Swapping side chains on a nanobody against a Streptomyces metallo-endopeptidase

A glycine, the one amino acid without a side chain, lies in a loop on the surface of our target, an ImmA/IrrE family metallo-endopeptidase from an unclassified Streptomyces. The site around it combines loops with helices bearing glutamine, glutamate and arginine. The binder is a 114-residue nanobody, whose loops CDR1, CDR2 and CDR3 extend from a supporting framework. Every structure and binding effect described here is computed, and none is measured.

Target sequence, possibly one domain of the protein: MSAFDPEAEIEQMGIPIYYLNLQDTIAAWDAEHRKVYCTLGLSSAQRRSALCHELGHITLGHRECMFGGSTPVAAIVQERSAELWAARKLISVVELAIARDSGLPRRTIAQAYGVTERMYHARLLAEEEDERRWLSPLDLYR

Starting nanobody: QVQLVESGGGLVQAGGSLRLSCAASGSIYSDDVMGWYRQAPGKQRELVAAIDDLGSTAYADSVKGRFTLSRDNAKNTVYLQMNSLKPEDTAVYYCNVFSWRMYWGQGTQVTVSS

Modelled complex:
């Protein structure tokens, strides 16, 4: 069982999560009304990964429109930042090191950590980014 | 890109059966959920059934016990067996893949006559 539960974290912040049939995305953060939406039908790993991504938007203070309209360049950057933030929260540096040493397929690793394969891929990207940057704790919240 | 190829729709009498299929290809992960939505005239698309790569399923209450969703992971193909069809099942049925965004097929018409 993973120690980090993004659904619980969002709820502890006083932010409601609405589960309903979304049309264009699997989850969304509505910063204006302080609500999270999550589509029906997701696997457990998809829901956990998607909610952690939305928690990333909340934590990083993102305010771009999550419904309708075209996506501006700033929103693309925010989506990448939220995804990498979520990946770091869901898979620790130690867990990543163990996974990379295992020789197991990415799908198997993702299943073991209770995340999607896409989120495991995002964790690999986050590690590559961290290796190229001299990080301070404040940079991780951008 | 994700491509979804649907087949199996058509006209059937109430009480009859249809089998829909959908093959996915392109930039998908093996653990992406696949499923079916439907859209009746004047309504938004609603979830009918979804299945993950481990075989775990979710069904709308209105179809439980009548529809069965199965998945062939080697072919990235899902099958929706629709039994005991009712006129209220009449809709355009869309295959979908739940990835970082939702991907949709072109839709196939299912019409159930009384």
């Amino acid at each position: 069982m993973s120690a980090f539960d993004p659904e619980a974290e969002i709820e502890q912040m006083g932010i409601p999560i609405y589960y309903l049939n979304l049309q264009d995305t699997i989850a969304a953060w509505d910063a204006e009304h302080r609500k999270v939406y999550c589509t029906l039908g997701l696997s457990s790993a998809q829901r956990r990964s998607a909610l952690c991504h939305e928690l990333g938007h909340i934590t990083l203070g993102h305010r771009e429109c999550m419904f309708g309209g075209s996506t501006p360049v700033a929103a693309i950057v925010q989506e990448r930042s939220a995804e990498l933030w979520a990946a770091r929260k869901l898979i620790s540096v130690v867990e990543l090191a163990i996974a990379r040493d295992s020789g197991l397929p990415r799908r198997t690793i993702a299943q073991a950590y209770g995340v999607t394969e896409r989120m495991y891929h995002a964790r690999l990207l986050a590690e590559e980014e961290d290796e190229r940057r001299w990080l301070s704790p404040l940079d991780l919240y951008r | 890109q994700v491509q979804l190829v649907e087949s199996g729709g058509g006209l059937v009498q109430a009480g009859g059966s249809l089998r829909l299929s959908c093959a996915a290809s392109g930039s998908i992960y093996s653990d992406d959920v696949m499923g079916w939505y439907r859209q009746a005239p004047g309504k938004q698309r609603e979830l009918v059934a979804a299945i993950d790569d481990l075989g775990s399923t979710a069904y709308a209450d209105s179809v439980k016990g009548r529809f069965t969703l199965s998945r062939d992971n080697a072919k990235n193909t899902v099958y929706l067996q629709m039994n005991s069809l009712k006129p209220e099942d009449t809709a355009v049925y869309y295959c979908n893949v739940f990835s970082w965004r939702m991907y949709w097929g072109q839709g196939t018409q299912v019409t159930v006559s009384s």

Residues are numbered sequentially along each chain, not by an antibody scheme. Each mutant carries one swap in the nanobody and is compared with the baseline, meaning the best design so far.

1. What happens on changing leucine 54 to serine in CDR2? Result: the swap is predicted to impair binding severely. Leu54 only grazes the target's Arg107 and Gln111, yet with serine the model cannot place the nanobody reliably. Those light contacts hardly explain so large an effect, and we keep the starting design.

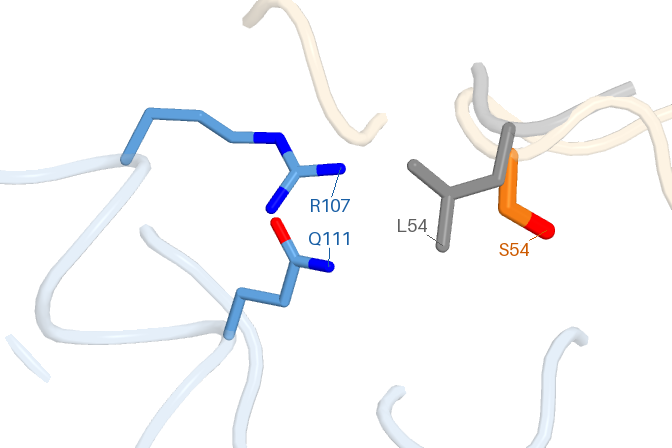
Leucine 54 to serine, overlaid on the earlier pose, with the old side chain gray, the new one orange and target residues Arg107 and Gln111 blue. Throughout, dashed lines are the polar contacts of just the one model drawn; a bond that most other predictions lack is treated as absent in the text.

2. How does serine 30 to valine, in CDR1, fare? Result: this mutant is far less likely to bind, by the model. Ser30 hydrogen-bonds to the target's Glu117, whereas the valine mutant has no dependable binding arrangement. A wholly nonpolar side chain may be a poor neighbour for that charged carboxylate.

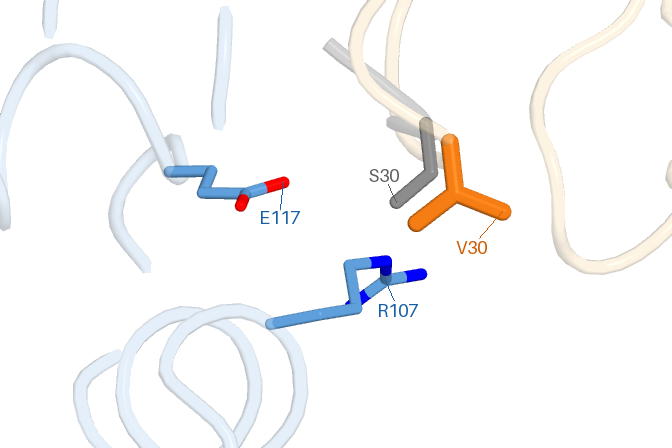
Serine 30 to valine, overlaid on the earlier pose, near target Arg107 and Glu117.

3. Further along CDR1, what comes of valine 33 to asparagine? Result: the modelled interface deteriorates sharply. Val33 rests against the target's Ser43 and Gln46, and with asparagine the complex becomes uncertain. Both partners are polar, but asparagine lacks valine's compact shape, branched right next to the backbone, which may matter here.

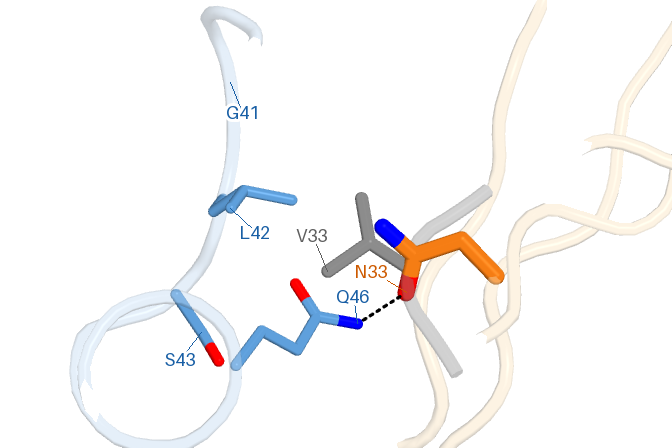
Valine 33 to asparagine, with target Gly41, Leu42, Ser43 and Gln46.

4. In CDR3, what does methionine 102 to arginine do? Result: it is expected to hurt greatly. Met102 lies across the target's Leu22, Gln23, Asp24 and Thr39. Arginine could in principle pair with that aspartate, but no convincing complex emerges. The patch probably suits a flexible, uncharged chain better than a bulky charged tip.

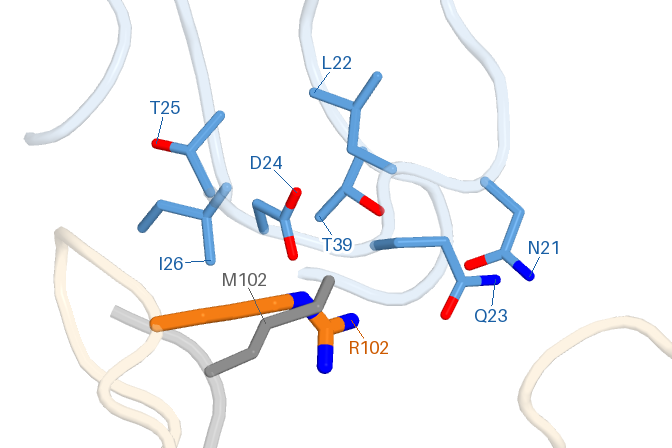
Methionine 102 to arginine, beside the target stretch from Asn21 to Ile26 and Thr39.

5. What about aspartate 32 to arginine, in CDR1? Result: the mutant comes out far behind in the prediction. Asp32 merely brushes the target's Gln46, yet reversing its charge leaves the nanobody's position unresolved. That contact offers little explanation, though the charge or size of the residue could affect the loop itself.

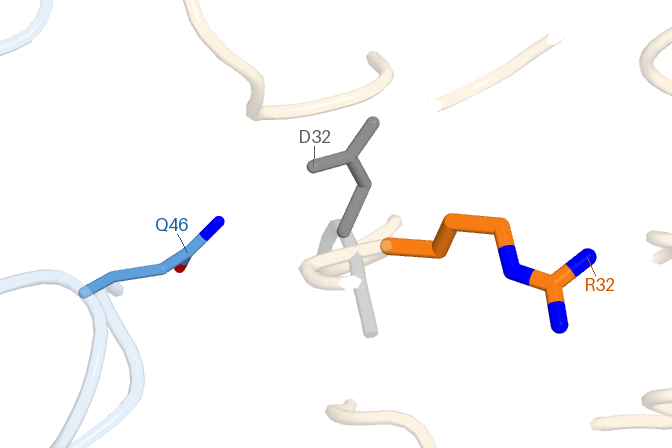
Aspartate 32 to arginine, overlaid on the earlier pose, near target Gln46.

6. Back in CDR1, what follows from valine 33 to threonine? Result: the swap is predicted to improve binding. Where valine leans on the target's Ser43 and Gln46, threonine forms a hydrogen bond to Gln46. Elsewhere, binder Trp104 gains contact with target Gln23, while binder Met102 loses touch with target Leu22. Unlike asparagine, threonine keeps valine's branched shape while adding a polar group, a plausible reason for the gain. This mutant becomes the baseline.

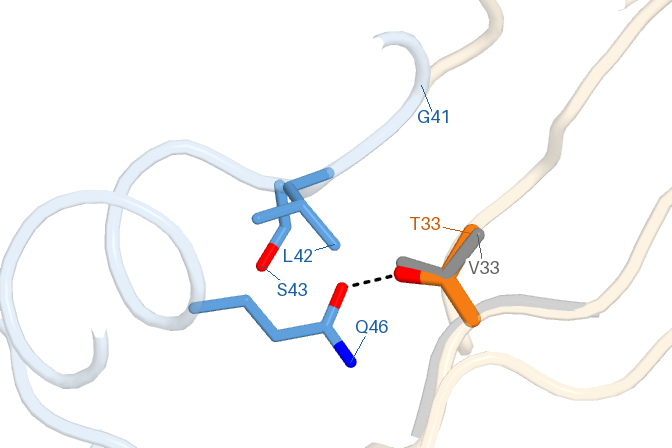
Valine 33 to threonine, among target Gly41, Leu42, Ser43 and Gln46.

7. From this baseline, how does threonine 33 to histidine turn out? Result: binding is much less likely, by the model. Thr33 has its hydrogen bond to the target's Gln46, but the histidine mutant cannot be positioned with any certainty. Histidine can form hydrogen bonds too, so its larger ring is the likelier problem.

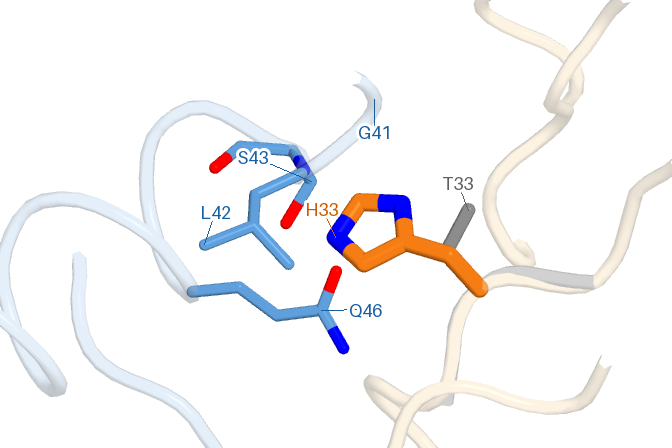
Threonine 33 to histidine, overlaid on the earlier pose, with target Gly41, Leu42, Ser43 and Gln46.

8. What is the effect of phenylalanine 98 to asparagine, in CDR3? Result: the modelled interface improves greatly. Phe98 covers the target's Thr39, Gly41 and Leu42, and its backbone hydrogen-bonds to target Gln46. Asn98 keeps that bond and the Leu42 contact, and adds a hydrogen bond to the backbone of Gly41. Binder Thr33 now also bonds to the Gly41 backbone and settles against target Leu42 and Ser43. A glycine leaves its backbone accessible, and replacing the ring with a small amide seems to let both binder residues reach it. The baseline now carries Thr33 and Asn98.

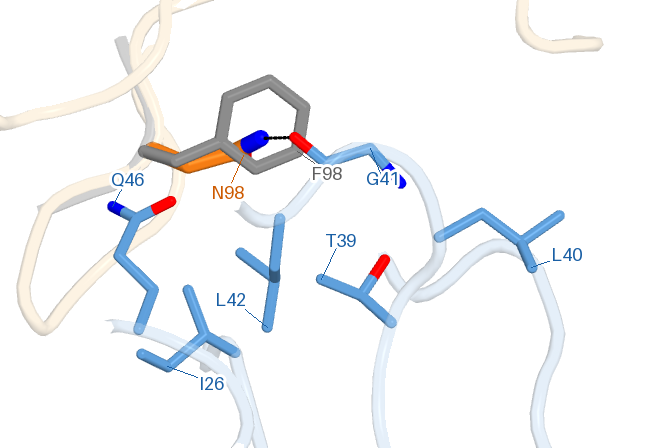
Phenylalanine 98 to asparagine, with target Thr39, Leu40, Gly41, Leu42 and Gln46.

9. Where does threonine 33 to proline lead? Result: it is expected to hurt badly. Thr33 now hydrogen-bonds to the target's Gln46 and Gly41 backbone and fits against Leu42 and Ser43; proline yields no trustworthy complex. It has neither a hydroxyl nor a backbone NH to donate a bond, and its rigid ring may distort CDR1.

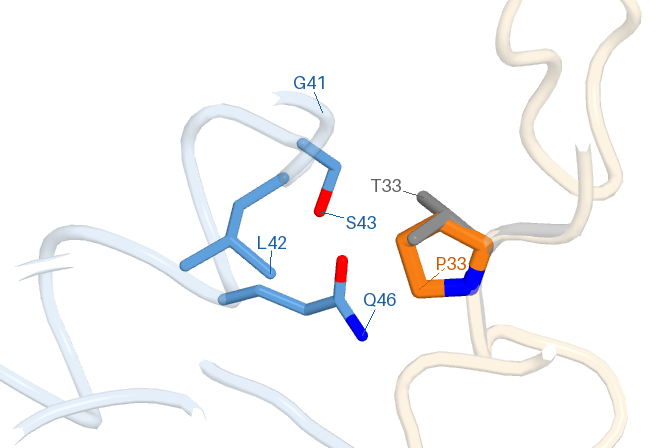
Threonine 33 to proline, overlaid on the earlier pose, beside target Gly41, Leu42, Ser43 and Gln46.

10. What does aspartate 31 to glutamate, in CDR1, bring? Result: the mutant falls far behind in the prediction. Asp31 touches the target's Glu117 and bonds to its backbone, despite their like charges. Glu31 does the same, and also reaches target Thr116 and the backbone of Arg118. However, binder Ser30 loses a hydrogen bond to Glu117, and binder Arg101 loses its salt bridge to target Asp24. The longer side chain may shift the nanobody, so that its new contacts come at the expense of others.

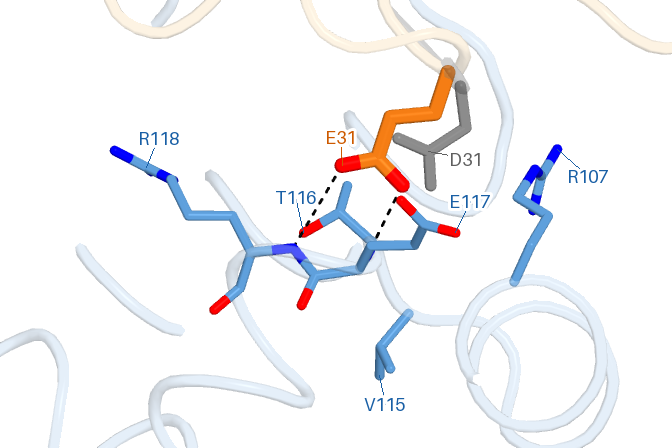
Aspartate 31 to glutamate, with target Thr116, Glu117 and Arg118.

11. Nearby in CDR1, how does tyrosine 29 to isoleucine compare? Result: the swap is predicted to impair binding heavily. Tyr29 lies against the target's Glu117 and Arg118, while isoleucine leaves the model unsure where the nanobody sits. A broad aromatic ring can cover these long side chains in a way that a shorter, branched residue probably cannot.

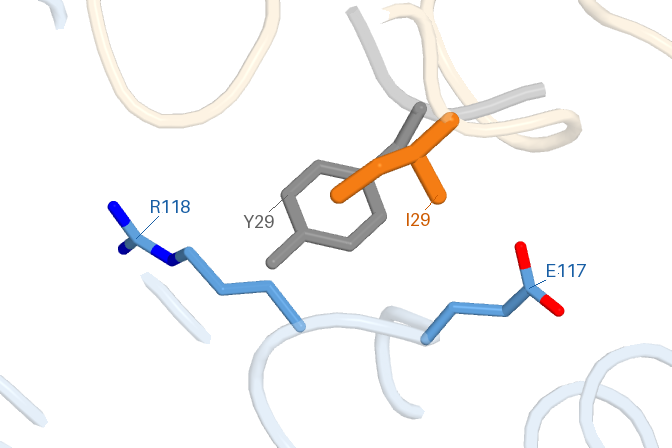
Tyrosine 29 to isoleucine, next to target Glu117 and Arg118.

12. Returning to CDR3, what happens with asparagine 98 to arginine? Result: the modelled interface deteriorates drastically. Asn98 bonds to the target's Gly41 backbone, touches Leu42 and holds Gln46 through its own backbone. With arginine, no credible arrangement is found. Arginine has hydrogen-bond donors to spare, but it is probably too long for a spot where asparagine also outperforms the bulky phenylalanine.

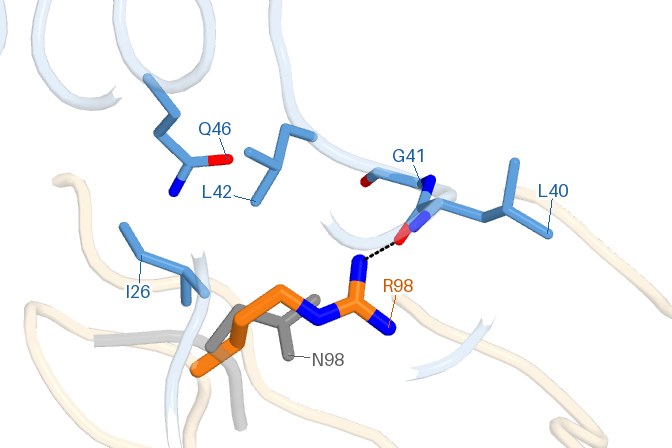
Asparagine 98 to arginine, with target Leu40, Gly41, Leu42 and Gln46.

13. And serine 30 to threonine? Result: predicted binding is essentially unchanged, and the baseline keeps serine. Ser30 bonds to the target's Glu117 through both backbone and side chain. Thr30 retains only the backbone bond, and binder Arg101 loses its salt bridge to target Asp24. Neither lost interaction therefore looks indispensable. Since threonine is tolerated and the similarly shaped valine is not, a hydroxyl may matter here even without a direct bond to the target.

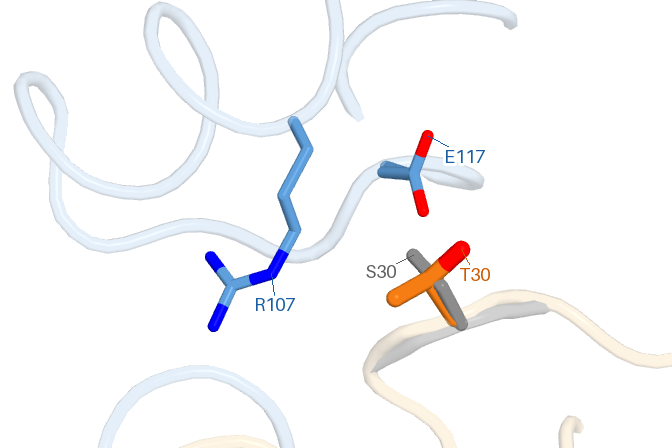
Serine 30 to threonine, near target Arg107 and Glu117.

14. In CDR2, what comes of alanine 50 to asparagine? Result: this mutant is much less likely to bind, by the model. Ala50 sits against the target's Gly41. Asn50 keeps the contact and adds a hydrogen bond to that backbone, but binder Thr33 parts from target Leu42, and binder Leu54 from target Gln111. The extra bulk probably nudges the surfaces apart, costing more than the new bond supplies.

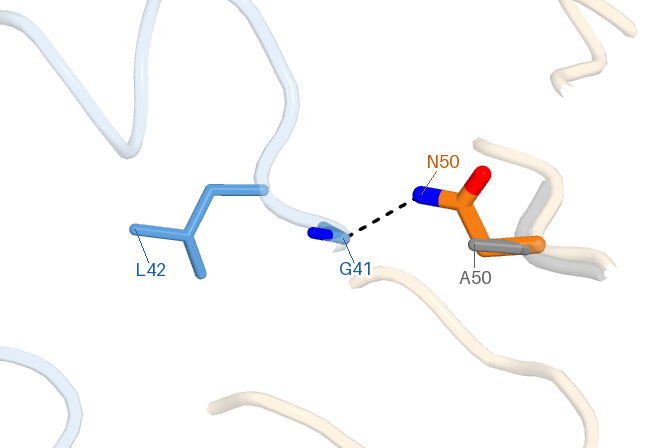
Alanine 50 to asparagine, beside target Gly41 and Leu42.

15. How does aspartate 32 to glutamate fare? Result: the two designs finish about level in the prediction, so the baseline retains aspartate. Either residue makes only a glancing contact with the target's Gln46. Extra length appears tolerable here when the negative charge stays, in contrast to binder position 31 next door.

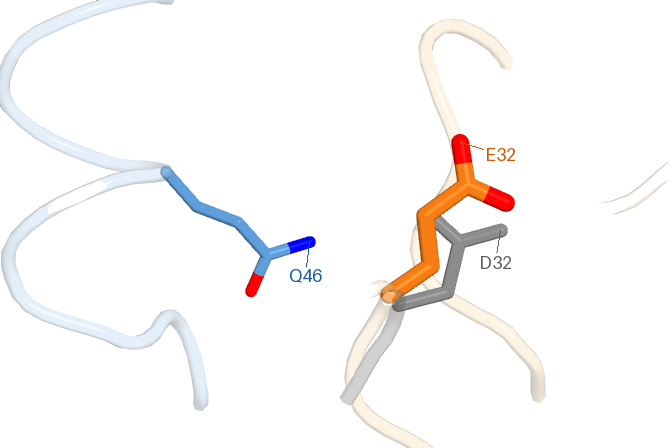
Aspartate 32 to glutamate, near target Gln46.

16. What does leucine 54 to tryptophan do? Result: it is expected to hurt a great deal. In the current baseline Leu54 rests on the target's Gln111, and Trp54 does too, so the contacts do not account for the drop. With serine also faring poorly, a medium-sized nonpolar side chain seems the best fit.

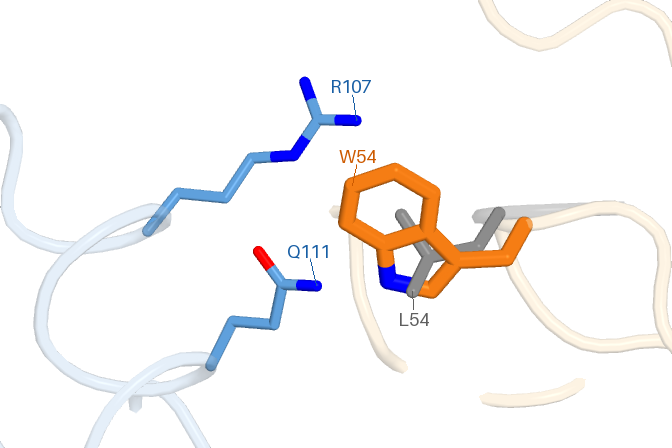
Leucine 54 to tryptophan, with target Arg107 and Gln111.

17. What is the outcome of tyrosine 29 to threonine? Result: the swap is predicted to impair binding. Tyrosine spans the target's Glu117 and Arg118, whereas threonine only skims Glu117. Contacts also disappear between binder Thr33 and target Leu42, and between binder Leu54 and target Gln111. The setback is milder than with isoleucine, but both suggest that the ring's reach matters.

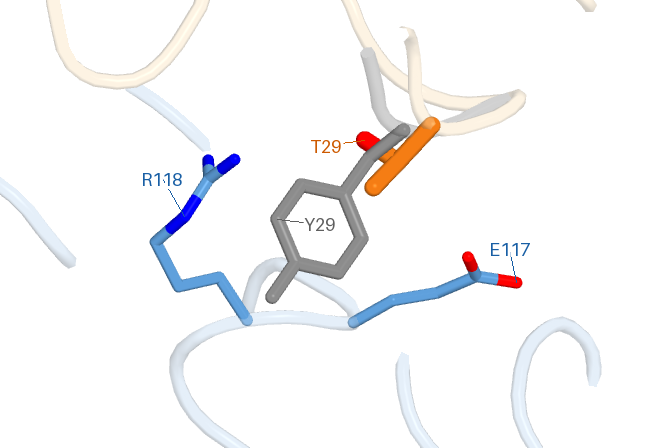
Tyrosine 29 to threonine, beside target Glu117 and Arg118.

18. What follows from aspartate 32 to leucine? Result: the mutant comes out far behind in the prediction. Asp32 has only its faint contact with the target's Gln46, yet the leucine mutant lacks a well-defined complex. Taken with arginine and glutamate, this points to a preference for negative charge, although the contacts do not reveal why.

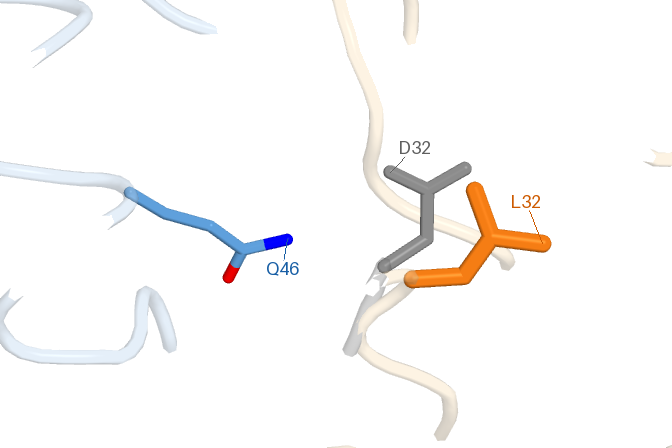
Aspartate 32 to leucine, overlaid on the earlier pose, near target Gln46.

The best design overall is mutant 8, which combines valine 33 to threonine with phenylalanine 98 to asparagine. It comes out far ahead of the starting nanobody in the prediction, and its interface is modelled with confidence.

Final nanobody: QVQLVESGGGLVQAGGSLRLSCAASGSIYSDDTMGWYRQAPGKQRELVAAIDDLGSTAYADSVKGRFTLSRDNAKNTVYLQMNSLKPEDTAVYYCNVNSWRMYWGQGTQVTVSS

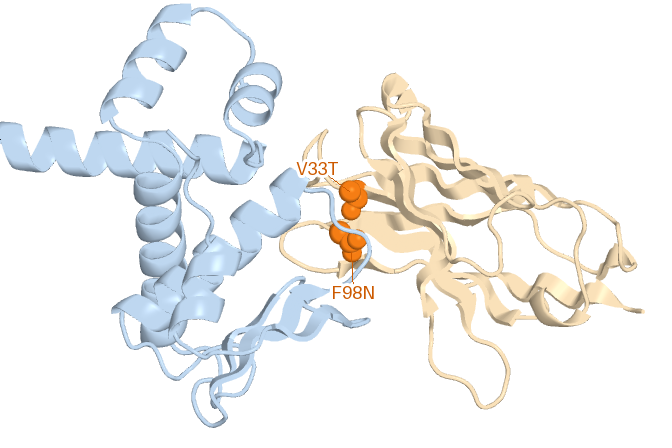
The whole final complex, with the target pale blue, the binder pale orange and the swapped side chains, Thr33 and Asn98, as orange spheres.

So what does this target want from a binder? Around its Gly41, Leu42, Ser43 and Gln46, the predictions favor small side chains of the right shape: threonine at binder position 33 and asparagine at 98 to make hydrogen bonds, and alanine at 50 for a close fit. At the target's Glu117 and Arg118, they favor tyrosine at binder position 29, serine or threonine at 30, and the shorter acid, aspartate, at 31. Binder position 32 does best with either acid, 54 with leucine against target Gln111, and 102 with methionine along target Leu22 to Ile26.

Other binder residues support the modelled interface, though no swap tests them. Asp53 and Arg101 form salt bridges with target Arg107 and Asp24, respectively, and Trp100 lies against target Arg118. From the framework, Tyr37, Arg45, Leu47 and Trp104 meet the target around Asn21, Gln23 and Leu40.

The predictions argue against bulky or rigid replacements near the target's glycine, against arginine at binder positions 32, 98 and 102, and against removing the ring at 29, the hydroxyl at 30 or the negative charge at 32. They favor an added hydrogen bond when the side chain making it also fits the space available.